# Variants of a minibinder against HxlR

The target is the HTH-type transcriptional activator HxlR, from Actinomycetes.

Target sequence: MASVENVTGPTFDPYERGCPSRDLLDQIGSKWAVLVLGELGRNGTSRFGRLRQALEGVSEKMLTQTLRTLERDGLISRTVYPEVPPHVEYELTALGQTLREPLKALTEWSVTHIEEVITAREEYDGRTGRSR

Starting binder sequence: SEEARREIRRLKRELRRLLKRYIRLVKKLPGGHDQEDFKDIEFALTQVLEGDAFDDDAEFFRRLIRRLRRRIREAEAAQ

Here is the predicted structure of the unmutated complex.
């Protein structure tokens, strides 16, 4: 009698319900998470203000929430320097470094193919808009 | 100790009050250069106030209060 909820072993399958890697994919697949990890990968340790400036359009609340989520997942580390005034720096952890190449590939794909995607989007919108 | 913890809470309240005043003053100032430095300071102070990493070091908070009062004076003089 070893019937368990099919999730008791160390094996994880993102195609199964309840797999915790689904939450991880949601978190690292978000726009701002991808861009934060990318910026830290390209330019190294960064202060909050530099990240906010580099990520044009991000709100302070969204950046703060994104950084908190990534820190909670162990992908970035946060250091508060107890100077006067203090400052806060973020950097990729060793685990976060393992994401550099996958995320670089993803962002490069998006830039390379964005015009094709926009064309497809316009064609779709033309069909559905006229069918109304 | 409870007394040390109570002192830290008092210092954090003063620091919050000063930070709110500083934010209001800086928002009235022209200058894009101060905006980046201001954002780093505001964010870092918010992290210090909402966390507990320095809650055993009252002198750290006293130094922050002194420096923030100086920045407030500088911002007031710039208006």
């Amino acid at each position: 009698m070893a019937s368990v909820e099919n999730v008791t072993g160390p094996t994880f399958d993102p195609y199964e319900r309840g797999c915790p890697s689904r939450d991880l994919l949601d978190q690292i697949g978000s726009k701002w998470a991808v861009l934060v990890l990318g910026e830290l990968g390209r330019n190294g340790t960064s202060r909050f203000g530099r990240l906010r400036q580099a990520l044009e359009g991000v709100s302070e609340k969204m950046l703060t929430q994104t950084l908190r989520t990534l820190e909670r997942d162990g992908l970035i580390s946060r250091t508060v320097y107890p100077e006067v005034p203090p400052h806060v720096e973020y950097e990729l952890t060793a685990l976060g470094q393992t994401l550099r190449e996958p995320l670089k590939a993803l962002t490069e794909w998006s830039v390379t193919h964005i015009e094709e995607v926009i064309t497809a989007r316009e064609e779709y919108d033309g069909r559905t808009g006229r069918s109304r | 100790s409870e007394e040390a913890r109570r002192e830290i809470r008092r210092l954090k309240r003063e620091l919050r009050r000063l930070l709110k005043r500083y934010i209001r003053l800086v928002k009235k100032l022209p200058g894009g250069h101060d905006q980046e430095d201001f954002k780093d300071i505001e964010f870092a102070l918010t992290q210090v106030l909402e966390g507990d990493a320095f809650d055993d070091d009252a002198e750290f908070f006293r130094r922050l209060i002194r420096r923030l009062r100086r920045r407030i004076r500088e911002a007031e003089a710039a208006q």

Every structure and outcome here reflects how a structure prediction model sees the interface, and none comes from a laboratory measurement.

## 1. What does D40E/L64A do to the starting binder?

Prediction: The pair is predicted to be harmful, so the starting design remains the template, the best design so far on which each variant is built. D40E lengthens an acidic side chain in the binder's helix 2, and L64A trims a hydrophobic one in helix 3. Neither design is placed reliably on the target, so contacts cannot explain the result.

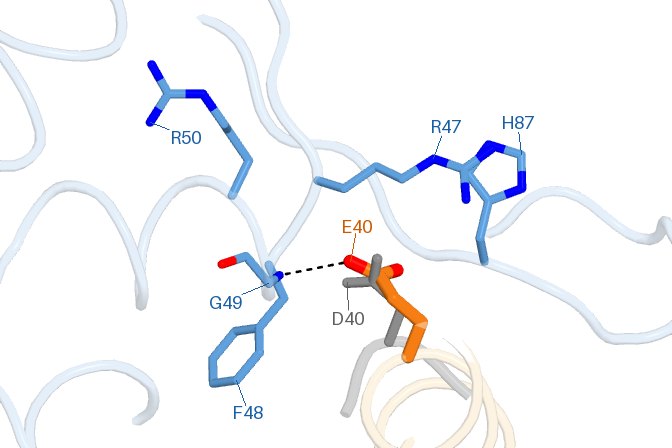
D40E near target R47, G49 and H87, with the old side chain gray, the new one orange and target residues blue. Dashes in these pictures mark polar contacts in a single prediction; only those that persist from model to model count as bonds in the text.

## 2. How does F43M fare?

Prediction: This variant is expected to be a weaker binder, and the template stays. A flexible methionine replaces a rigid aromatic ring in helix 2. Side-chain shape may matter here, though both binding modes are too uncertain to show it.

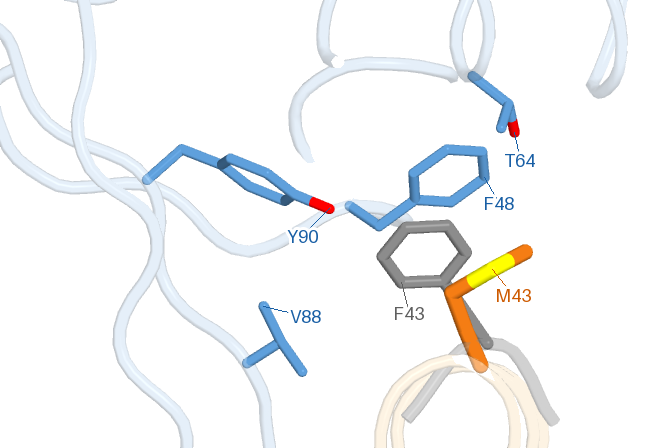
F43M with target F48, T64, V88 and Y90.

## 3. What about F43P?

Prediction: Proline is also predicted to be harmful and is not kept. Again there are no dependable contacts to compare. Proline lacks the backbone NH needed for helical hydrogen bonding, so it may distort helix 2 as well as removing the ring.

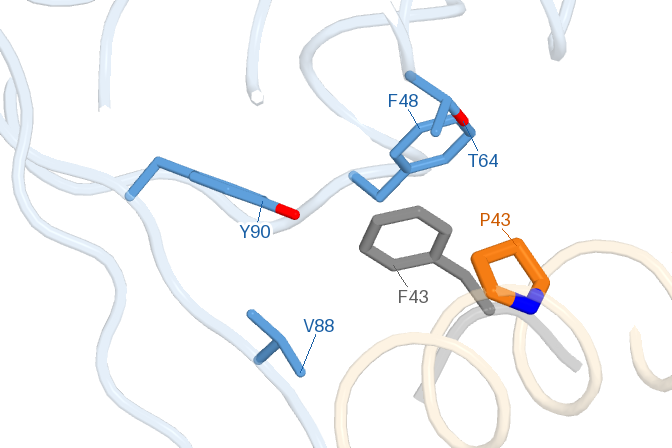
F43P with target F48, T64, V88 and Y90.

## 4. What follows from F43A/Q47A?

Prediction: Weaker binding is expected, leaving the template unchanged. Both helix 2 side chains shrink to methyl groups, giving up aromatic surface and a hydrogen-bonding amide. With simultaneous substitutions and no reliable placement, neither can be singled out.

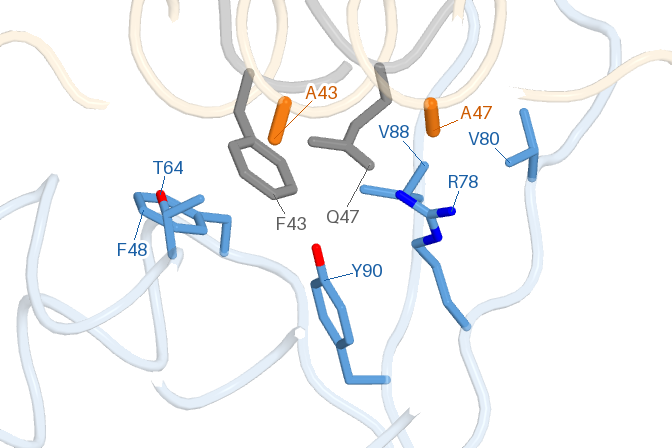
F43A/Q47A among target F48, T64, R78, V88 and Y90.

## 5. What happens with K39D?

Prediction: This variant is expected to be a much stronger binder and becomes the template. The binder now takes a well-defined position, with D39 in helix 2 resting against target F48 and forming a salt bridge with target R52. Lysine would bring a positive charge toward that arginine, so the substitution plausibly turns repulsion into attraction.

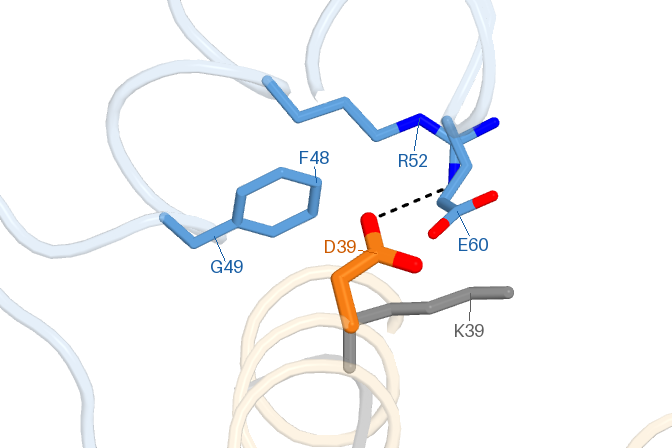
K39D beside target F48, G49, R52 and E60.

## 6. How does Q35R compare?

Prediction: Q35R is predicted to be harmful and is set aside. Binder Q35, in helix 2, only grazes target R52, and the arginine finds no lasting partner. So little contact is lost that charge may be the better explanation, with another positive group unwelcome near target R52.

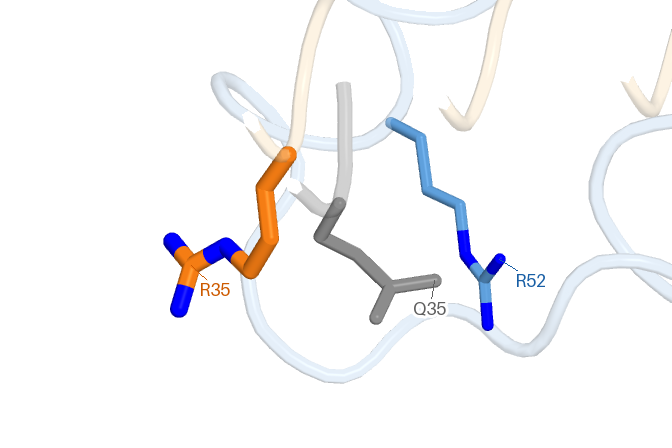
Q35R near target R52.

## 7. What is the effect of F43P/V48I?

Prediction: A far weaker binder is expected, and the template stands. In its helix 2, F43 nestles among target F48, T64, V88 and Y90, while V48 meets target P86. The variant no longer has a reliable placement. Losing the ring and putting proline in the helix is the likely cause, since F43P alone was also unfavorable.

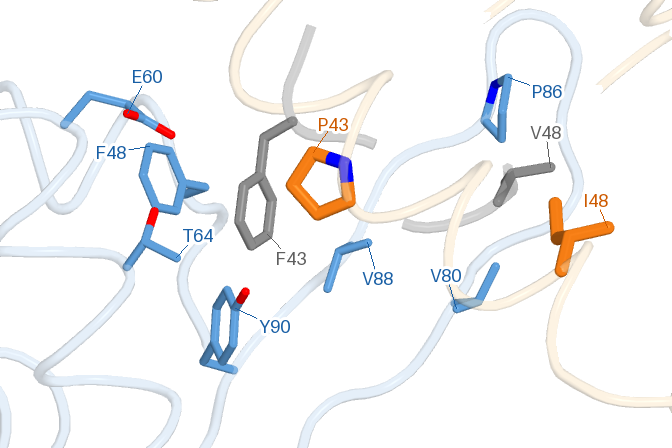
F43P/V48I with target F48, T64, P86, V88 and Y90.

## 8. What does R67F change?

Prediction: R67F is predicted to be helpful and joins the template. In the binder's helix 3, R67 lies against target V84, whereas F67 covers both V84 and P85. This stretch of target loop is nonpolar, so an aromatic face probably suits it better than a charged group.

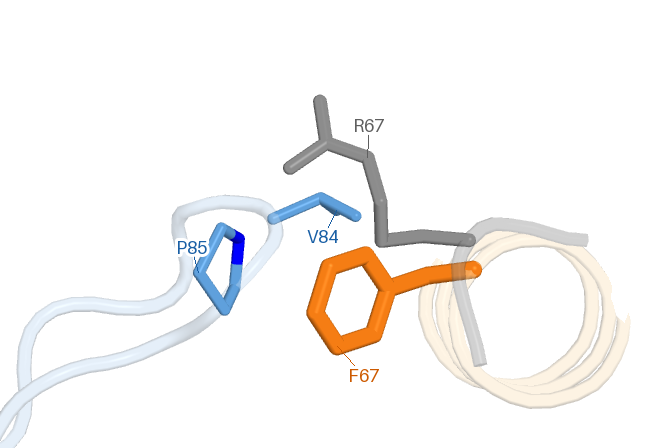
R67F beside target V84 and P85.

## 9. How does E36I fare?

Prediction: The substitution is predicted to be harmless but brings no gain, so the template keeps E36. This helix 2 glutamate touches target G49 and R50, while isoleucine touches G49 and Q53. Trading one neighbor for another may leave the balance even.

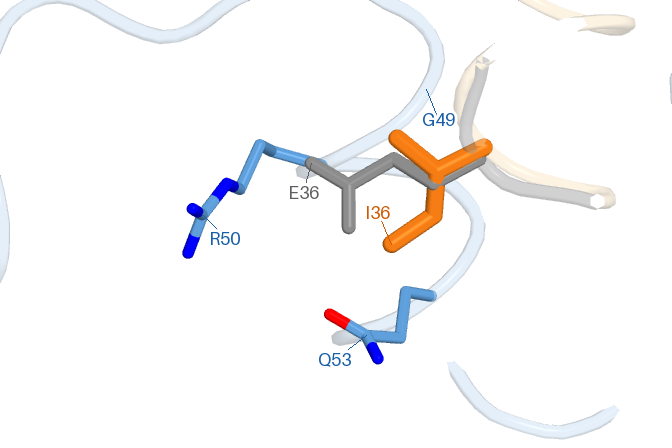
E36I with target G49, R50 and Q53.

## 10. What happens with Q47W?

Prediction: The variant is expected to be a much weaker binder and is dropped. Binder Q47, in helix 2, hydrogen-bonds to target R78 and leans on target V88. Tryptophan lies against target R78 and V80 without that bond, and binder V48 loses touch with target P86. The bulky ring seems to cost both a polar interaction and the fit next door.

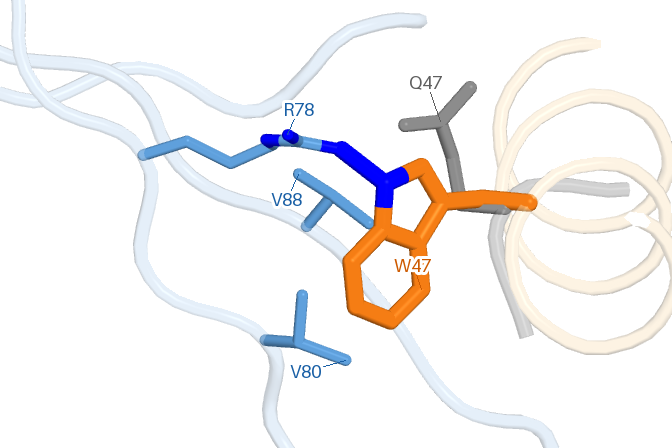
Q47W near target R78, V80 and V88.

## 11. What does V48I do on its own?

Prediction: Alone, V48I is predicted to be helpful, and it is carried forward. Valine reaches only target P86, while isoleucine also reaches target V80, perhaps filling the nonpolar space more fully. Elsewhere, binder D40 gains a salt bridge with target R47 and binder L64 leaves target V84, so the benefit need not be local.

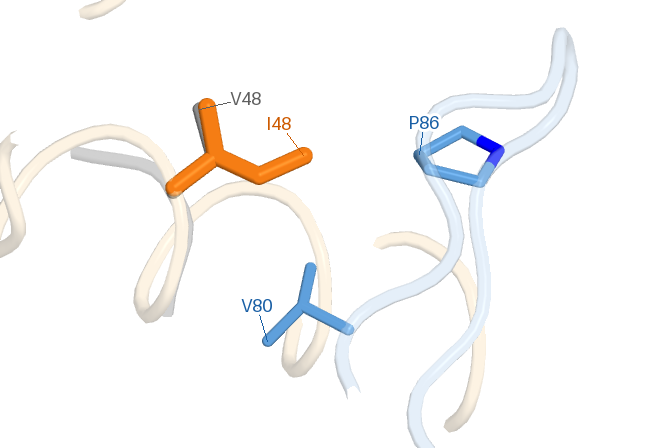
V48I with target V80 and P86.

## 12. How does E42K/A53E compare?

Prediction: A stronger binder is expected, and both substitutions enter the template. In helix 2, E42 has no consistent partner, but K42 lies against target E60 and forms a salt bridge with it. In the binder's loop, A53 makes no stable contact and E53 only brushes target V80. The new charge pair is a plausible explanation, although neither substitution is tested alone.

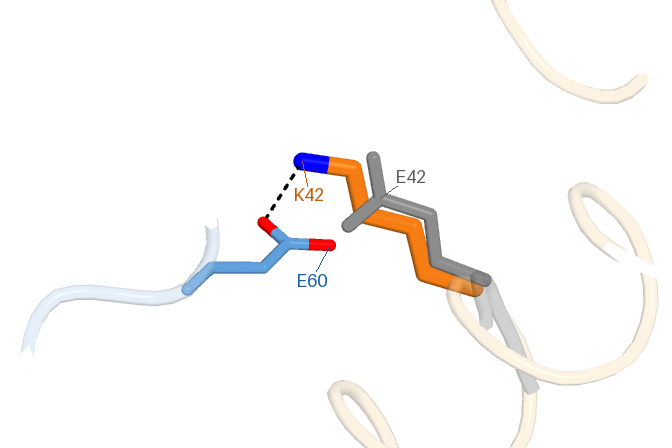
E42K beside target E60.

## 13. What follows from D37E/F60I?

Prediction: The pair is predicted to be helpful and is adopted. Binder position 37, in helix 2, has no persistent target contact with either side chain, and position 60, in helix 3, meets target P82 with both.

The changes appear elsewhere. Binder D40, I48 and F67 gain contact with target H87, P82 and P86, respectively, while binder Q47 parts from target V88 and binder I48 from target P86. The binder may settle differently against the target loop, but the contacts do not say which substitution is responsible.

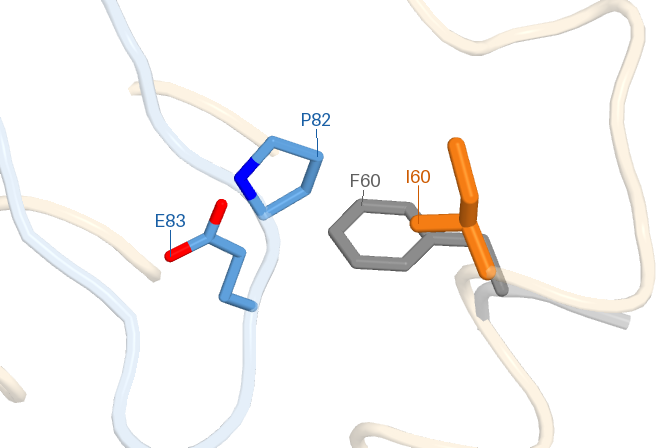
F60I near target P82 and E83.

## 14. What is the effect of D39L/A44F?

Prediction: This variant is expected to be a weaker binder, so the template holds. Binder L39 touches target G49, R52 and E60, but gives up the aspartate's contact with F48 and its salt bridge with R52. Also in helix 2, A44 sits against target P86 and H87, and F44 extends to target V80, Y81, P82 and V88 as well.

Nearby, binder E37 gains target P85, and binder E53 gains packing with target V80 and a salt bridge with R78. Binder K42, L45 and I48 lose their packing with target E60, P86 and V80, respectively. The missing charge at position 39, crowding at position 44, or both may outweigh the added contacts.

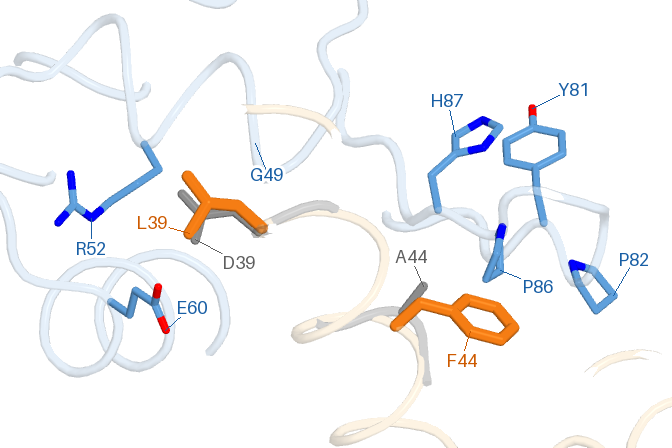
D39L/A44F among target R52, E60, Y81, P82, P86 and H87.

## 15. What does F43I change?

Prediction: F43I is predicted to be harmless, with no advantage, and F43 stays. Isoleucine keeps target F48 and adds E60, but loses the ring's contacts with target T64, V88 and Y90. Binder Q47 gains a hydrogen bond to target Y90 and binder E36 reaches target Q53, while binder D39 comes close to the like charge of target E60. These gains and losses may cancel, and the ring appears replaceable in this template.

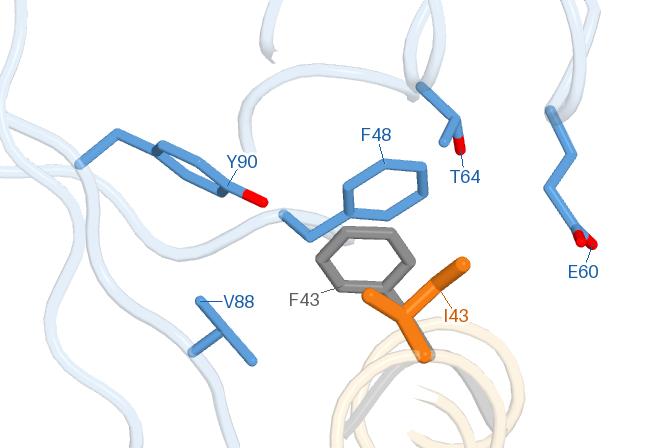
F43I with target F48, E60, T64, V88 and Y90.

## 16. How does R70V fare?

Prediction: Binding is expected to be about the same, and the template is retained. Binder R70, in helix 3, just skims target V84, and valine makes no regular contact. The position probably lies too near the edge of the interface to contribute much.

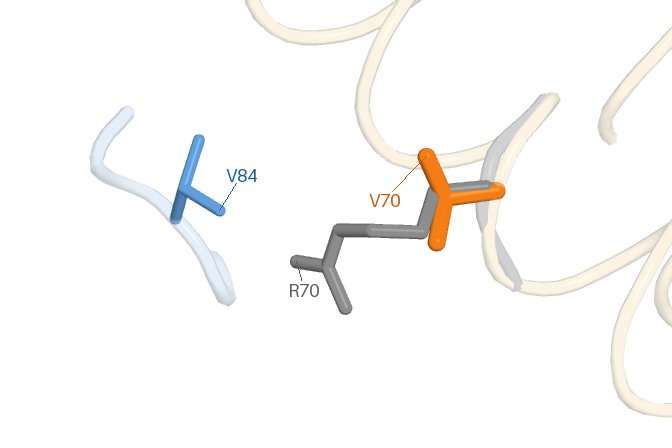
R70V near target V84.

## 17. What happens on reverting with I48V?

Prediction: The reversion is predicted to be harmless, though the template keeps I48. Isoleucine rests on target V80 and P82, which valine scarcely reaches, and binder L64 gains contact with P82 in the variant. That may compensate, suggesting that isoleucine's earlier advantage depends on the surrounding residues.

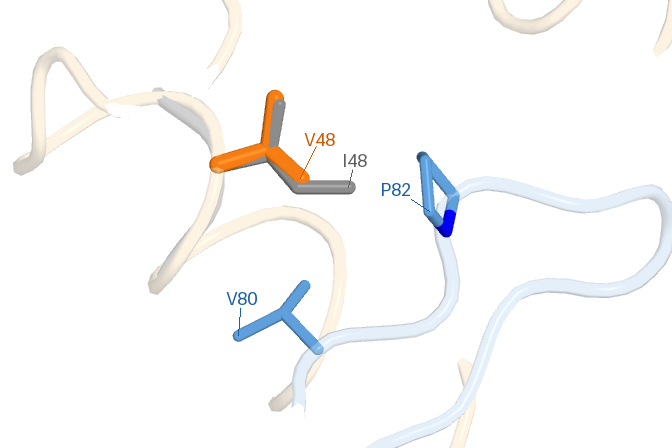
I48V beside target V80 and P82.

## 18. What does E36I do in the current template?

Prediction: Once more, little change in binding is expected, and E36 remains. Isoleucine again keeps target G49 and exchanges target R50 for Q53. The repeated result suggests that a negative charge is dispensable at this binder position, despite the nearby arginine.

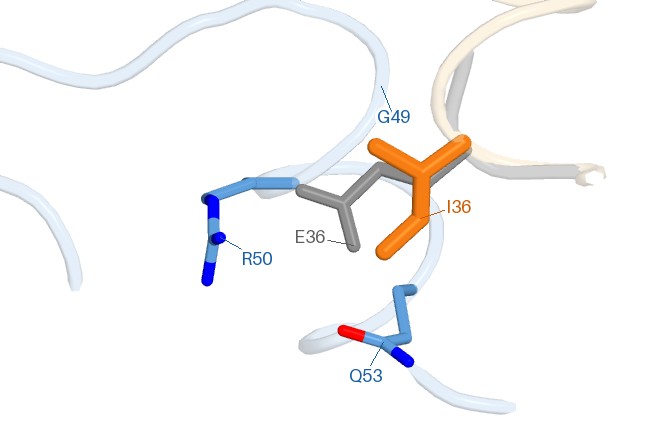
E36I near target G49, R50 and Q53.

## 19. How does E37M/K42N compare?

Prediction: The pair is predicted to be harmless but no better, so it is not adopted. Neither E37 nor M37 holds a target contact. Binder N42 replaces the lysine's packing and salt bridge with a hydrogen bond to the same target E60, so a neutral polar partner may be enough there.

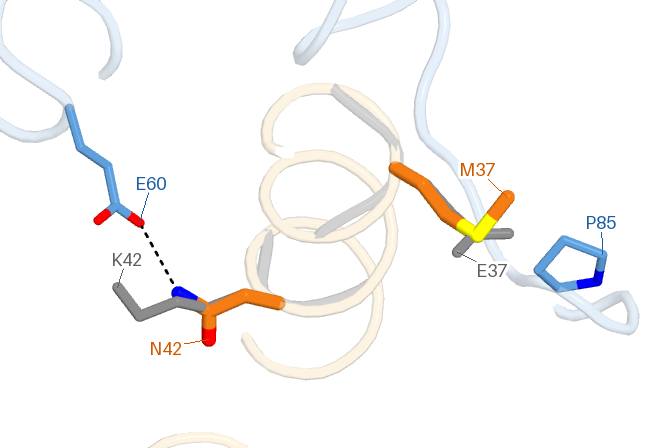
E37M/K42N with target E60 and P85.

## Which design ranks highest overall?

Variant 13 is the best, carrying D37E/K39D/E42K/V48I/A53E/F60I/R67F. It is expected to be a far stronger binder than the start, and its interface is modelled with confidence.

Final binder sequence: SEEARREIRRLKRELRRLLKRYIRLVKKLPGGHDQEEFDDIKFALTQILEGDEFDDDAEIFRRLIRFLRRRIREAEAAQ

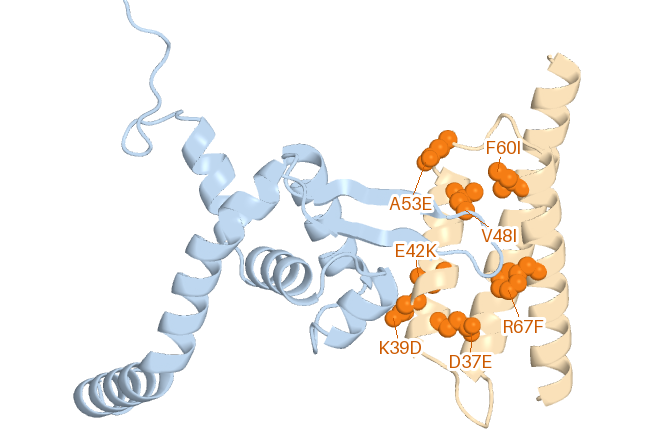
The whole final complex, with the target pale blue, the binder pale orange and side chains that differ from the start as orange spheres.

## What does HxlR want from a binder?

The predictions favor a helix 2 that matches the target's charged groups. The clearest case is aspartate at binder position 39, paired with target R52. Lysine or asparagine at 42 can engage target E60, and glutamine at 47 hydrogen-bonds to target R78. Binder D40 lies against target R47 and H87 and hydrogen-bonds to the backbone of G49.

They also favor hydrophobic cover. Binder F43 sits among target F48, T64, V88 and Y90, with isoleucine tolerated in its place. The target's stretch from V80 to H87 is met by binder I41, A44, L45, I48, F54, I60, L64 and F67, with phenylalanine preferred over arginine at 67. Binder positions 36, 37 and 70 appear more permissive.

The predictions argue against positive charge at binder positions 35 and 39, proline or methionine at 43, and tryptophan at 47. D40E/L64A, F43A/Q47A and D39L/A44F are disfavored as pairs. In these models, added bulk that comes at the cost of a well-placed polar interaction is a poor trade.